The target is L-dopachrome isomerase, from Protostomia.

Target sequence: MPTLTINTNLPASSIPNDFLKTTANVVAASLGKPLSYVVVHISPGQLMSFGATDEPCAIANLYSIGCLSPKENKKHSAALFEHIEKVLGIKGNRMYINFIDLPATDVGYSGKTFAG

Starting nanobody, numbered sequentially from its first residue: QVQLVESGGGSVQPGESLRLSCQASGRDFSKFDMAWYRQAPGKQRELVARIDWADATTYGDSAWGRFTISRDNTRNTVYLQMTSLNVEDTAVYYCNGESGVFDRSGPSKTYWGRGTQVTVSS

Predicted starting complex, target first:
């Protein structure tokens, strides 16, 4: 935790080899969370549309224990949209990012929750 | 004020054992990821051992099989038990703590101790 999940209709061949690593660094830097706790998951080749067209598009969820205030989310949105357009070519008007704040009680890790 | 203070360093002969302690103060470190790093003269600082807030451990290549990291949250203390010491273990050993993912606002915090010298010589 944090976790970024991405679904896209881009083919797997369009995903750069270093996408998971570069994207994890963006997430860690934007949230101020340790890189070692960041998970990035991308599902390419998905049956999707945006605005009833099948041009390149995506939907993403960013989960975090805090650091998702309204002001911070503006920063995260700017950083993630810039990165994803640069590396995947998906335009900002063809993608949503949902920001999902989780309590420590609701995240499991190592047989425990982050609340103990 | 937050501090990490290492102790237990000293001079020993090859094959001997030594236990390092890191006393944390100024806040509760039970939810921190804690680690020992070391730096020999002319070398870069390297990870020796890490213990996360859930007590999962990771060891650097130089430490596996010989060193054990542990923590006592009631004493706010982290330990490094070193056995089968050799000359190449001579270094300054540093305690490290990182607040990690638990901070709901602001960036994670990282703290370093000043280090304790371990010298292995015959």
């Amino acid at each position: 935790m944090p976790t970024l999940t991405i679904n896209t209709n881009l083919p797997a061949s369009s995903i750069p080899n270093d996408f998971l690593k570069t994207t994890a660094n963006v997430v860690a830097a934007s949230l101020g969370k340790p890189l070692s706790y960041v998970v990035v998951h991308i599902s390419p080749g998905q049956l999707m549309s945006f605005g009833a067209t099948d041009e390149p598009c995506a939907i993403a969820n960013l989960y975090s224990i805090g650091c998702l205030s309204p002001k911070e989310n503006k920063k995260h949105s700017a950083a993630l949209f810039e990165h994803i357009e640069k590396v995947l070519g998906i335009k900002g008007n063809r993608m949503y990012i949902n920001f999902i704040d989780l309590p420590a009680t609701d995240v499991g890790y190592s047989g425990k929750t982050f609340a103990g | 004020q937050v501090q990490l203070v290492e102790s237990g360093g000293g001079s020993v002969q090859p094959g001997e054992s030594l236990r390092l302690s890191c006393q944390a103060s100024g806040r509760d470190f039970s939810k921190f990821d804690m680690a020992w790093y070391r730096q020999a003269p002319g070398k870069q600082r390297e990870l020796v051992a890490r213990i996360d807030w859930a007590d999962a451990t990771t060891y650097g290549d130089s430490a596996w099989g010989r060193f054990t990291i542990s923590r006592d949250n009631t004493r706010n203390t982290v330990y490094l038990q070193m056995t089968s010491l050799n000359v190449e273990d001579t270094a300054v050993y540093y305690c490290n703590g990182e607040s990690g993912v638990f901070d709901r606002s602001g960036p994670s915090k990282t703290y370093w101790g000043r280090g304790t010298q371990v010298t292995v010589s015959s």

Every structure and every verdict on binding given here is computed; none of it has been measured in a laboratory.

## E98K, R104G and G106R

The starting nanobody is the first baseline, and this mutant changes three residues of its CDR3 loop. E98 rests against the target's P34. R104 does much more: its side chain forms a salt bridge with the target's D101 and an H-bond to the backbone of L102, and it lies against I65 and G66, while its own backbone pairs with that of C67. G106 only grazes the target's G32 and C67. The mutations put lysine at 98, glycine at 104 and arginine at 106.

The mutant is a poorer predicted binder than the baseline, so none of the three mutations is kept. K98 still rests against P34, but G104 has only slight contact with K33, I65 and C67, and R106 finds no lasting contact of its own. Elsewhere, F102 gains A115, W53 loses T113, and V101 loses both F114 and its backbone H-bond to K33. Glycine has no side chain to pair with D101, which probably hurts, though three mutations made together can't be told apart.

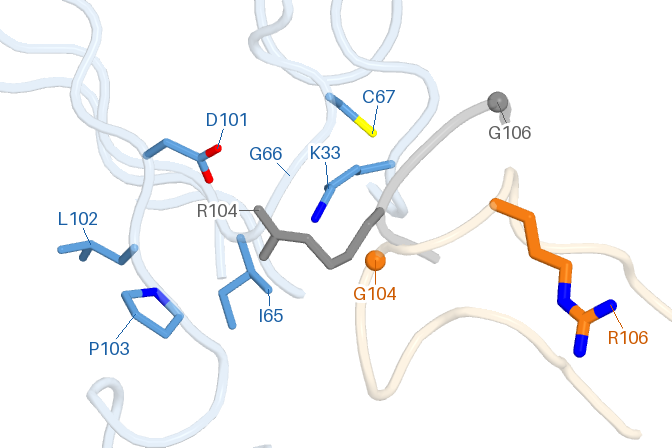
The R104G and G106R mutations, with the old side chains in gray, the new ones in orange and the target's residues, including I65, C67, D101 and L102, in blue. Dashes in these pictures mark polar contacts in a single prediction; the description keeps to bonds found in a majority of the models.

## R104S

Here R104 changes alone, to serine. In the baseline it holds the target's D101 through a salt bridge and L102 through an H-bond to the backbone, with I65 and G66 packed beneath it and C67 paired to its backbone.

On its own, this mutation gives a poorer predicted binder, and the baseline keeps its arginine. S104 makes only light contact with G66 and C67. The likely reason is that serine is short and uncharged, so it cannot replace the salt bridge to D101.

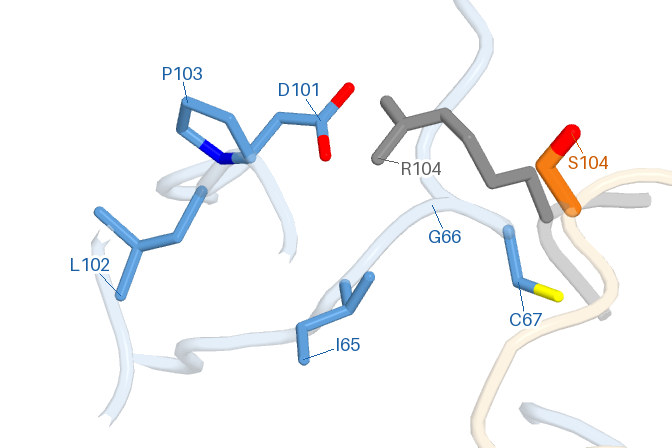
The R104S mutation beside the target's I65, G66, C67, D101 and L102.

## R104A

The same arginine now becomes alanine, which puts the same set of contacts at stake: the charge pairing with D101, the H-bond to the backbone of L102, the backbone pairing with C67, and the packing on I65 and G66.

Compared with the baseline, the alanine mutant is a poorer predicted binder, and arginine stays. A104 does sit against I65, and nearby P107 picks up a contact with G32. Neither seems to make up for the lost polar contacts, since alanine is small, nonpolar and unable to answer the charge on D101.

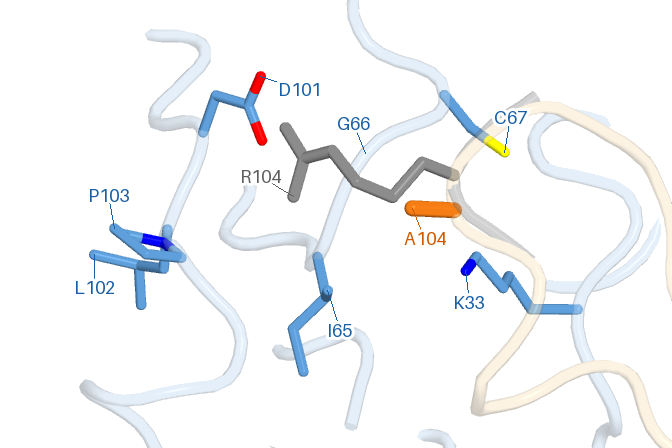
The R104A mutation, drawn with the target's K33, I65, G66, D101 and L102.

## R104F

Phenylalanine is a different kind of replacement for R104. It is large and aromatic where serine and alanine are small, but like them it carries no charge. The baseline arginine uses its charge on D101 and also packs on I65 and G66.

This mutant too is a poorer predicted binder, and the baseline is unchanged. F104 packs on I65 alone, and the neighboring D103 loses its backbone H-bond to K33. Bulk by itself does not appear to stand in for a positive charge here.

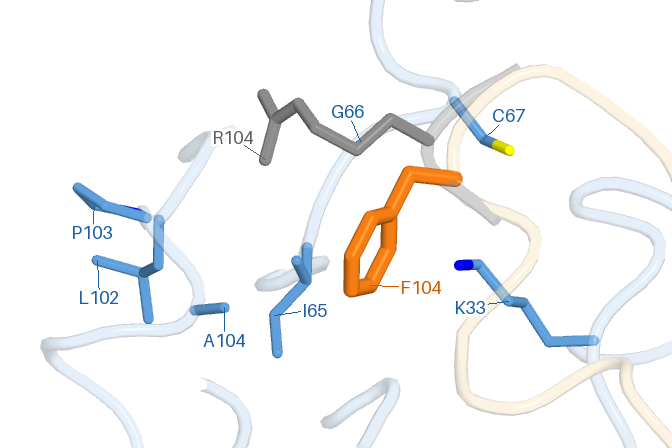
The R104F mutation, with the target's K33, I65, G66, C67 and L102 around it.

## D52L, E98V and G106I

This mutant spans two loops. In CDR2, D52 makes an H-bond to the target's Y109 and is replaced by leucine. In CDR3, E98, which rests on P34, becomes valine, and G106, which only brushes G32 and C67, becomes isoleucine.

It is a much poorer predicted binder than the baseline, and all three mutations are dropped. The model cannot place the complex with any certainty, so there are no new contacts to read. Leucine is nonpolar and its side chain cannot make an H-bond to Y109, which may be part of the trouble, but the blame can't be divided among the three.

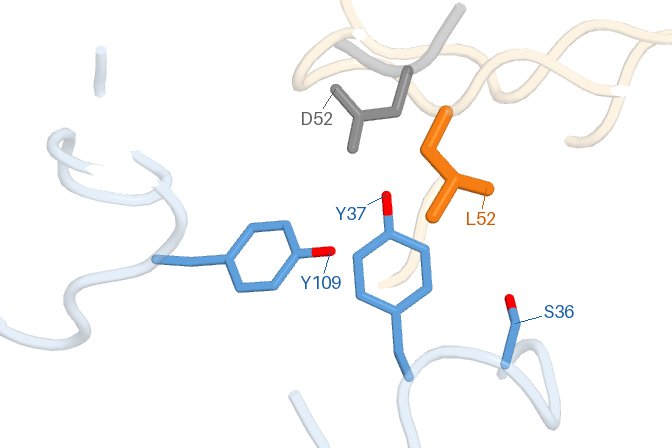
The D52L mutation near the target's S36, Y37 and Y109.

## W53F

W53 sits in CDR2 and covers a good deal of the target. It makes an H-bond to Y37 and packs on Y109, K112, T113 and F114. The mutation swaps it for phenylalanine, a smaller aromatic.

With this single mutation the nanobody becomes a poorer predicted binder, and tryptophan remains in the baseline. F53 still packs on Y109 and F114, and now on Y37 too, but it no longer reaches K112 or T113. The phenylalanine ring is also nonpolar and has no H-bond to offer Y37, a plausible reason for the decline.

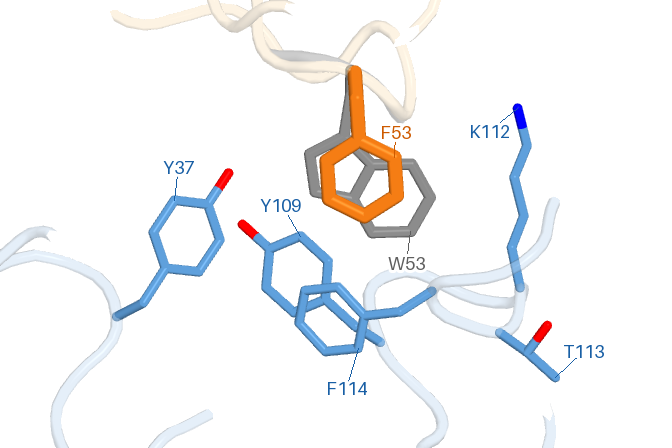
The W53F mutation against the target's Y37, Y109, K112, T113 and F114.

## S30E, W53F and R104S

W53F and R104S now appear together, joined by S30E in CDR1. S30 has no lasting contact with the target. The other two residues bring what they did before: W53 its H-bond to Y37 and its broad packing, R104 its salt bridge with D101 and its hold on L102 and C67.

The triple mutant is a poorer predicted binder, so the baseline stands. E30 finds no lasting contact either. F53 packs on Y37, Y109 and F114, while S104 barely meets I65 and G66. V101 gains P34 and P107 gains G32, small additions beside the loss of the charged pairing with D101, which probably weighs more.

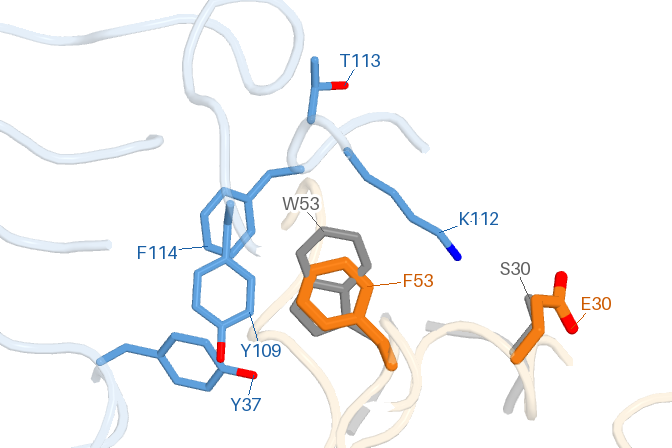
The W53F and S30E mutations, with the target's Y37, Y109, K112, T113 and F114.

## R104T

Threonine is the next residue at position 104. Like serine it is polar and uncharged, with slightly more bulk. It replaces the arginine that bridges to D101, bonds to the backbone of L102 and packs on I65 and G66.

This is a much poorer predicted binder than the baseline, which holds on to R104. The model finds no dependable placement for the complex. Threonine lacks the charge to pair with D101, as serine does, but nothing in the contacts explains why it fares so much worse than the baseline when serine's loss is more moderate.

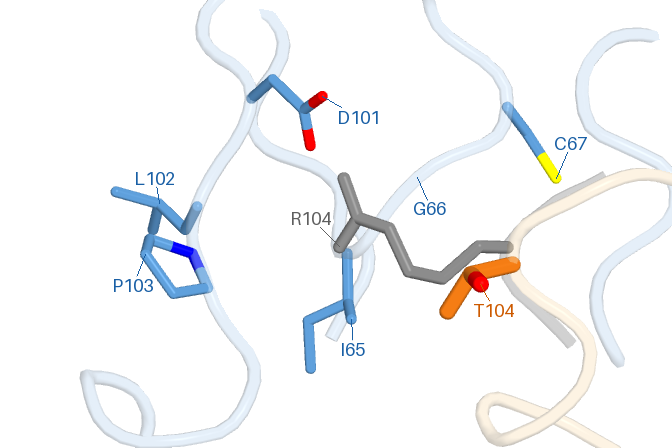
The R104T mutation beside the target's I65, G66, D101, L102 and P103.

## W53F, F102W and R104S

F102 in CDR3 packs on the target's F114. Here it becomes tryptophan, a larger aromatic, while W53 becomes phenylalanine and R104 becomes serine. Two of the baseline's most heavily engaged residues therefore change along with it.

The result is a much poorer predicted binder, and none of the mutations is carried forward. No trustworthy placement emerges, so what W102 does at the interface remains unknown. Losing arginine's charge opposite D101 is a likely contributor, but this mutant cannot isolate the effect of F102W.

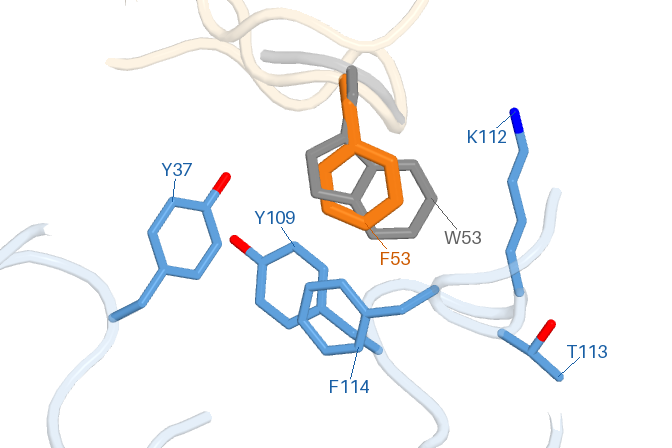
The W53F mutation, with the target's Y37, Y109, K112, T113 and F114.

## A54I

A54 is a small CDR2 residue that packs on the target's Y109. The mutation makes it isoleucine, which is also nonpolar but considerably larger.

Alone in this baseline, A54I gives a much poorer predicted binder, and alanine is retained. The model does not settle on a placement. The added bulk may fit badly among the neighbors present here, though without a reliable structure that is only a guess.

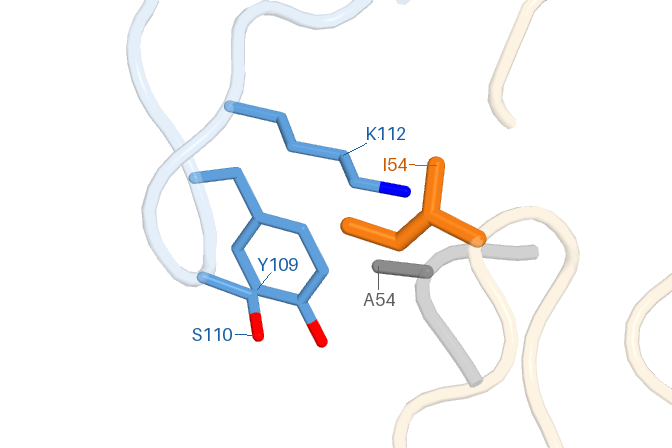
The A54I mutation near the target's Y109, S110 and K112.

## D52E, A54I and D103N

A54I returns with two partners. D52, which makes an H-bond to Y109, becomes glutamate, with the same charge on a slightly longer side chain. D103, whose backbone makes an H-bond to K33, becomes asparagine, similar in size but neutral.

Together they make a better predicted binder, and all three mutations enter the baseline. E52 keeps the H-bond to Y109, N103 keeps its backbone H-bond to K33, and I54 packs on both Y109 and S110. W53 gives up its H-bond to Y37 and its contact with T113. The larger nonpolar surface of I54 may help, but since A54I failed alone, the gain seems to depend on the company it keeps.

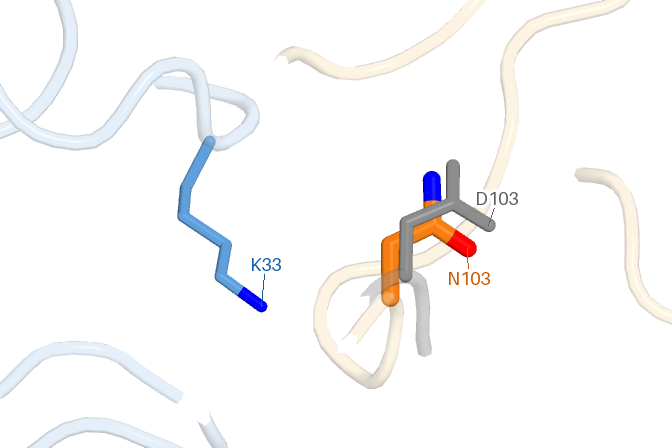
The D103N mutation beside the target's K33.

## E52D, V101P and N103D

Two of the baseline's new residues go back to aspartate here, at 52 and 103, while I54 stays. The third mutation turns V101 into proline. V101 packs on the target's K33, Y37 and F114 and makes a backbone H-bond to K33.

Against the updated baseline this is a poorer predicted binder, so E52, V101 and N103 all remain. D52 still makes an H-bond to Y109, and D103 keeps its backbone H-bond to K33. P101 also keeps a backbone H-bond to K33 and packs on Y37 and F114. What disappears is the backbone pairing between R104 and C67, which may account for some of the decline, though no single mutation can be held responsible.

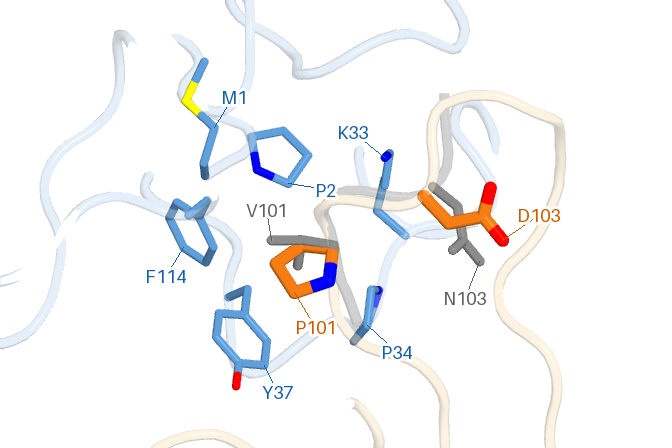
The V101P and N103D mutations, with the target's K33, P34, Y37 and F114.

## E98V

E98 rests its charged side chain against P34, a nonpolar residue of the target. The mutation to valine, seen earlier only in a group, is now made alone.

The mutant is a better predicted binder, and V98 joins the baseline. The contacts do not make the reason obvious. V98 touches P34 only lightly, and V101 loses its backbone H-bond to K33 and its packing on F114, while E52 gains packing on Y109. One possibility is that a small nonpolar residue simply suits the surroundings of P34 better than a charged one.

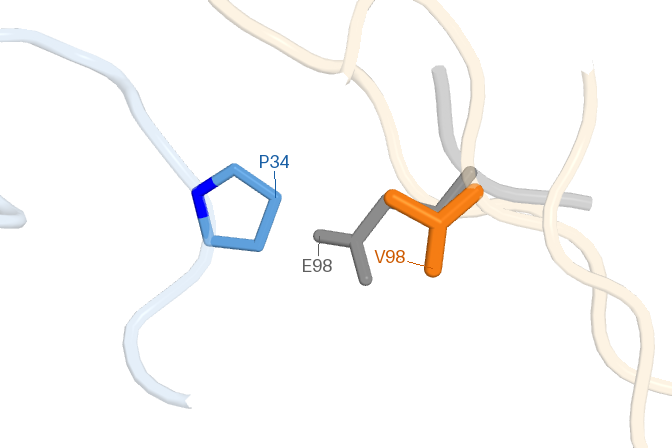
The E98V mutation facing the target's P34.

## E52D, V101K and R104S

In the current baseline, E52 both packs on Y109 and makes an H-bond to it, V101 packs on P34 and Y37, and R104 holds D101, L102 and C67 while resting on G66. This mutant shortens the first to aspartate, gives the second a positive charge as lysine, and replaces the third with serine.

It is a much poorer predicted binder, and the baseline does not move. The complex has no placement the model can stand behind. Removing arginine's charge opposite D101 probably contributes, while the separate effects of K101 and D52 stay hidden.

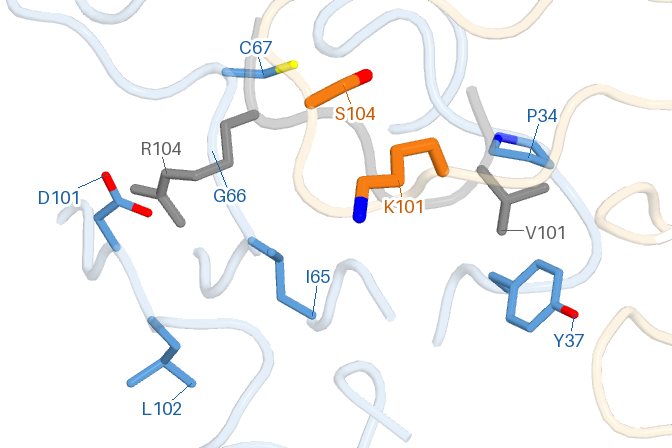
The R104S and V101K mutations, with the target's P34, Y37, G66, C67 and D101.

## I54T, N103D and R104D

I54 now packs on Y109, S110 and K112, and it becomes threonine, which is smaller and more polar. N103, with its backbone H-bond to K33, returns to aspartate. R104 becomes aspartate as well, turning a positive charge into a negative one.

The outcome is a much poorer predicted binder, and the baseline keeps all three of its residues. T54 retains Y109 and S110 but loses K112. D103 makes only faint contact with K33 and I65, and D104 only faint contact with I65 and G66. A negative charge at 104 would be expected to repel the target's D101 rather than pair with it, a likely part of the failure.

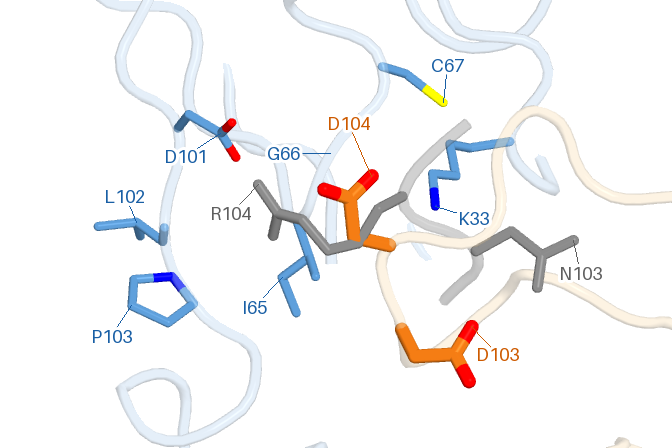
The R104D and N103D mutations near the target's K33, I65, G66, D101 and L102.

## V101I

V101 lies against the target's P34 and Y37. The mutation to isoleucine keeps the side chain nonpolar and makes it slightly larger.

This single mutation yields a better predicted binder, and I101 becomes part of the baseline. It packs on the same two residues, P34 and Y37. The extra bulk probably gives a little more nonpolar contact with them.

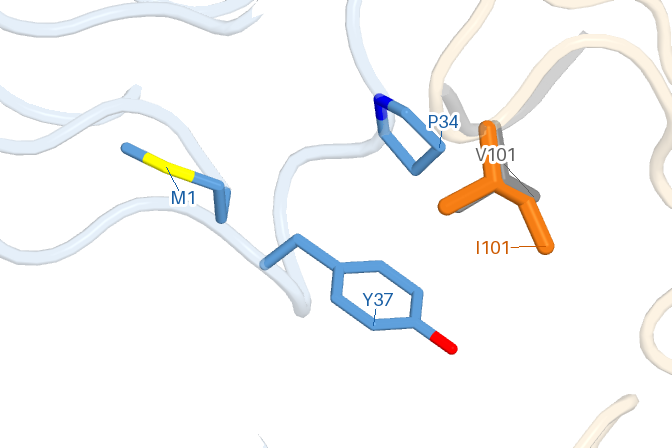
The V101I mutation, with the target's M1, P34 and Y37.

## I54F, A56S and R104N

I54, packed on Y109, S110 and K112, becomes phenylalanine. A56, which just touches S110, becomes serine. R104, with its salt bridge to D101 and its links to L102 and C67, becomes asparagine, which is polar but uncharged.

Set beside the baseline, this is a much poorer predicted binder, and its mutations are discarded. The model offers no firm placement. Losing the charge at 104 is the likeliest problem, while F54 and S56 cannot be judged from this mutant.

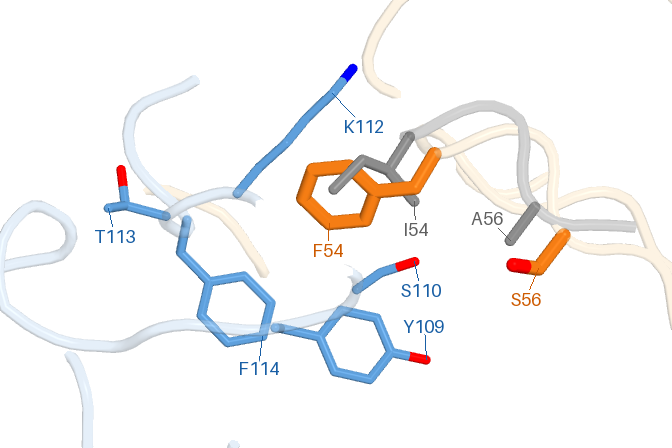
The I54F and A56S mutations beside the target's Y109, S110, K112 and F114.

## The best design

The best design is the baseline that includes V101I. It carries D52E, A54I, E98V, V101I and D103N, and is a much better predicted binder than the starting nanobody. Confidence in its modelled interface is moderate.

Final nanobody: QVQLVESGGGSVQPGESLRLSCQASGRDFSKFDMAWYRQAPGKQRELVARIEWIDATTYGDSAWGRFTISRDNTRNTVYLQMTSLNVEDTAVYYCNGVSGIFNRSGPSKTYWGRGTQVTVSS

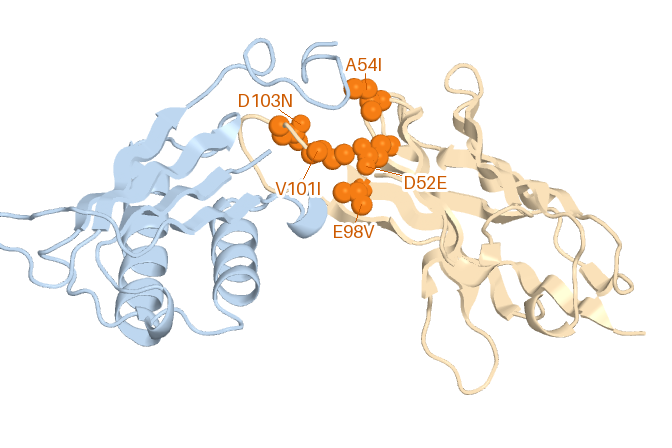
The whole final complex, with the target in pale blue, the nanobody in pale orange and the side chains that differ from the start as orange spheres.

## What this target wants from a binder

The predictions favor arginine at binder position 104 above all. Its positive charge answers the target's D101, and its side chain also holds the backbone of L102. Serine, alanine, phenylalanine and threonine each do worse there as single mutations, and every group containing a replacement for R104 does worse too. Small, neutral or negatively charged residues are best avoided at this spot.

Beside it, the target's P34 and Y37 favor a nonpolar side chain at position 101, with isoleucine predicted to do better than valine. Proline and lysine appear there only in losing groups, so their own effects are uncertain. Valine is favored over glutamate at position 98, near P34, even though its contact is light.

In CDR2, the target's Y109 takes an H-bond from either aspartate or glutamate at position 52. Glutamate belongs to the better combination, but its own share is unproven. Isoleucine at 54 also comes with a condition: it is predicted to fail alone in the starting design, yet it is part of the gain alongside D52E and D103N. Tryptophan at 53 is favored over phenylalanine in the starting design. In the final one it packs only on F114, so its importance there is less certain.

The target's loop at G32, K33 and P34 is met largely by the binder's backbone, through N103 and S108. The predictions favor keeping CDR3 in a shape that preserves those contacts, and testing bulky changes together with their neighbors as well as alone.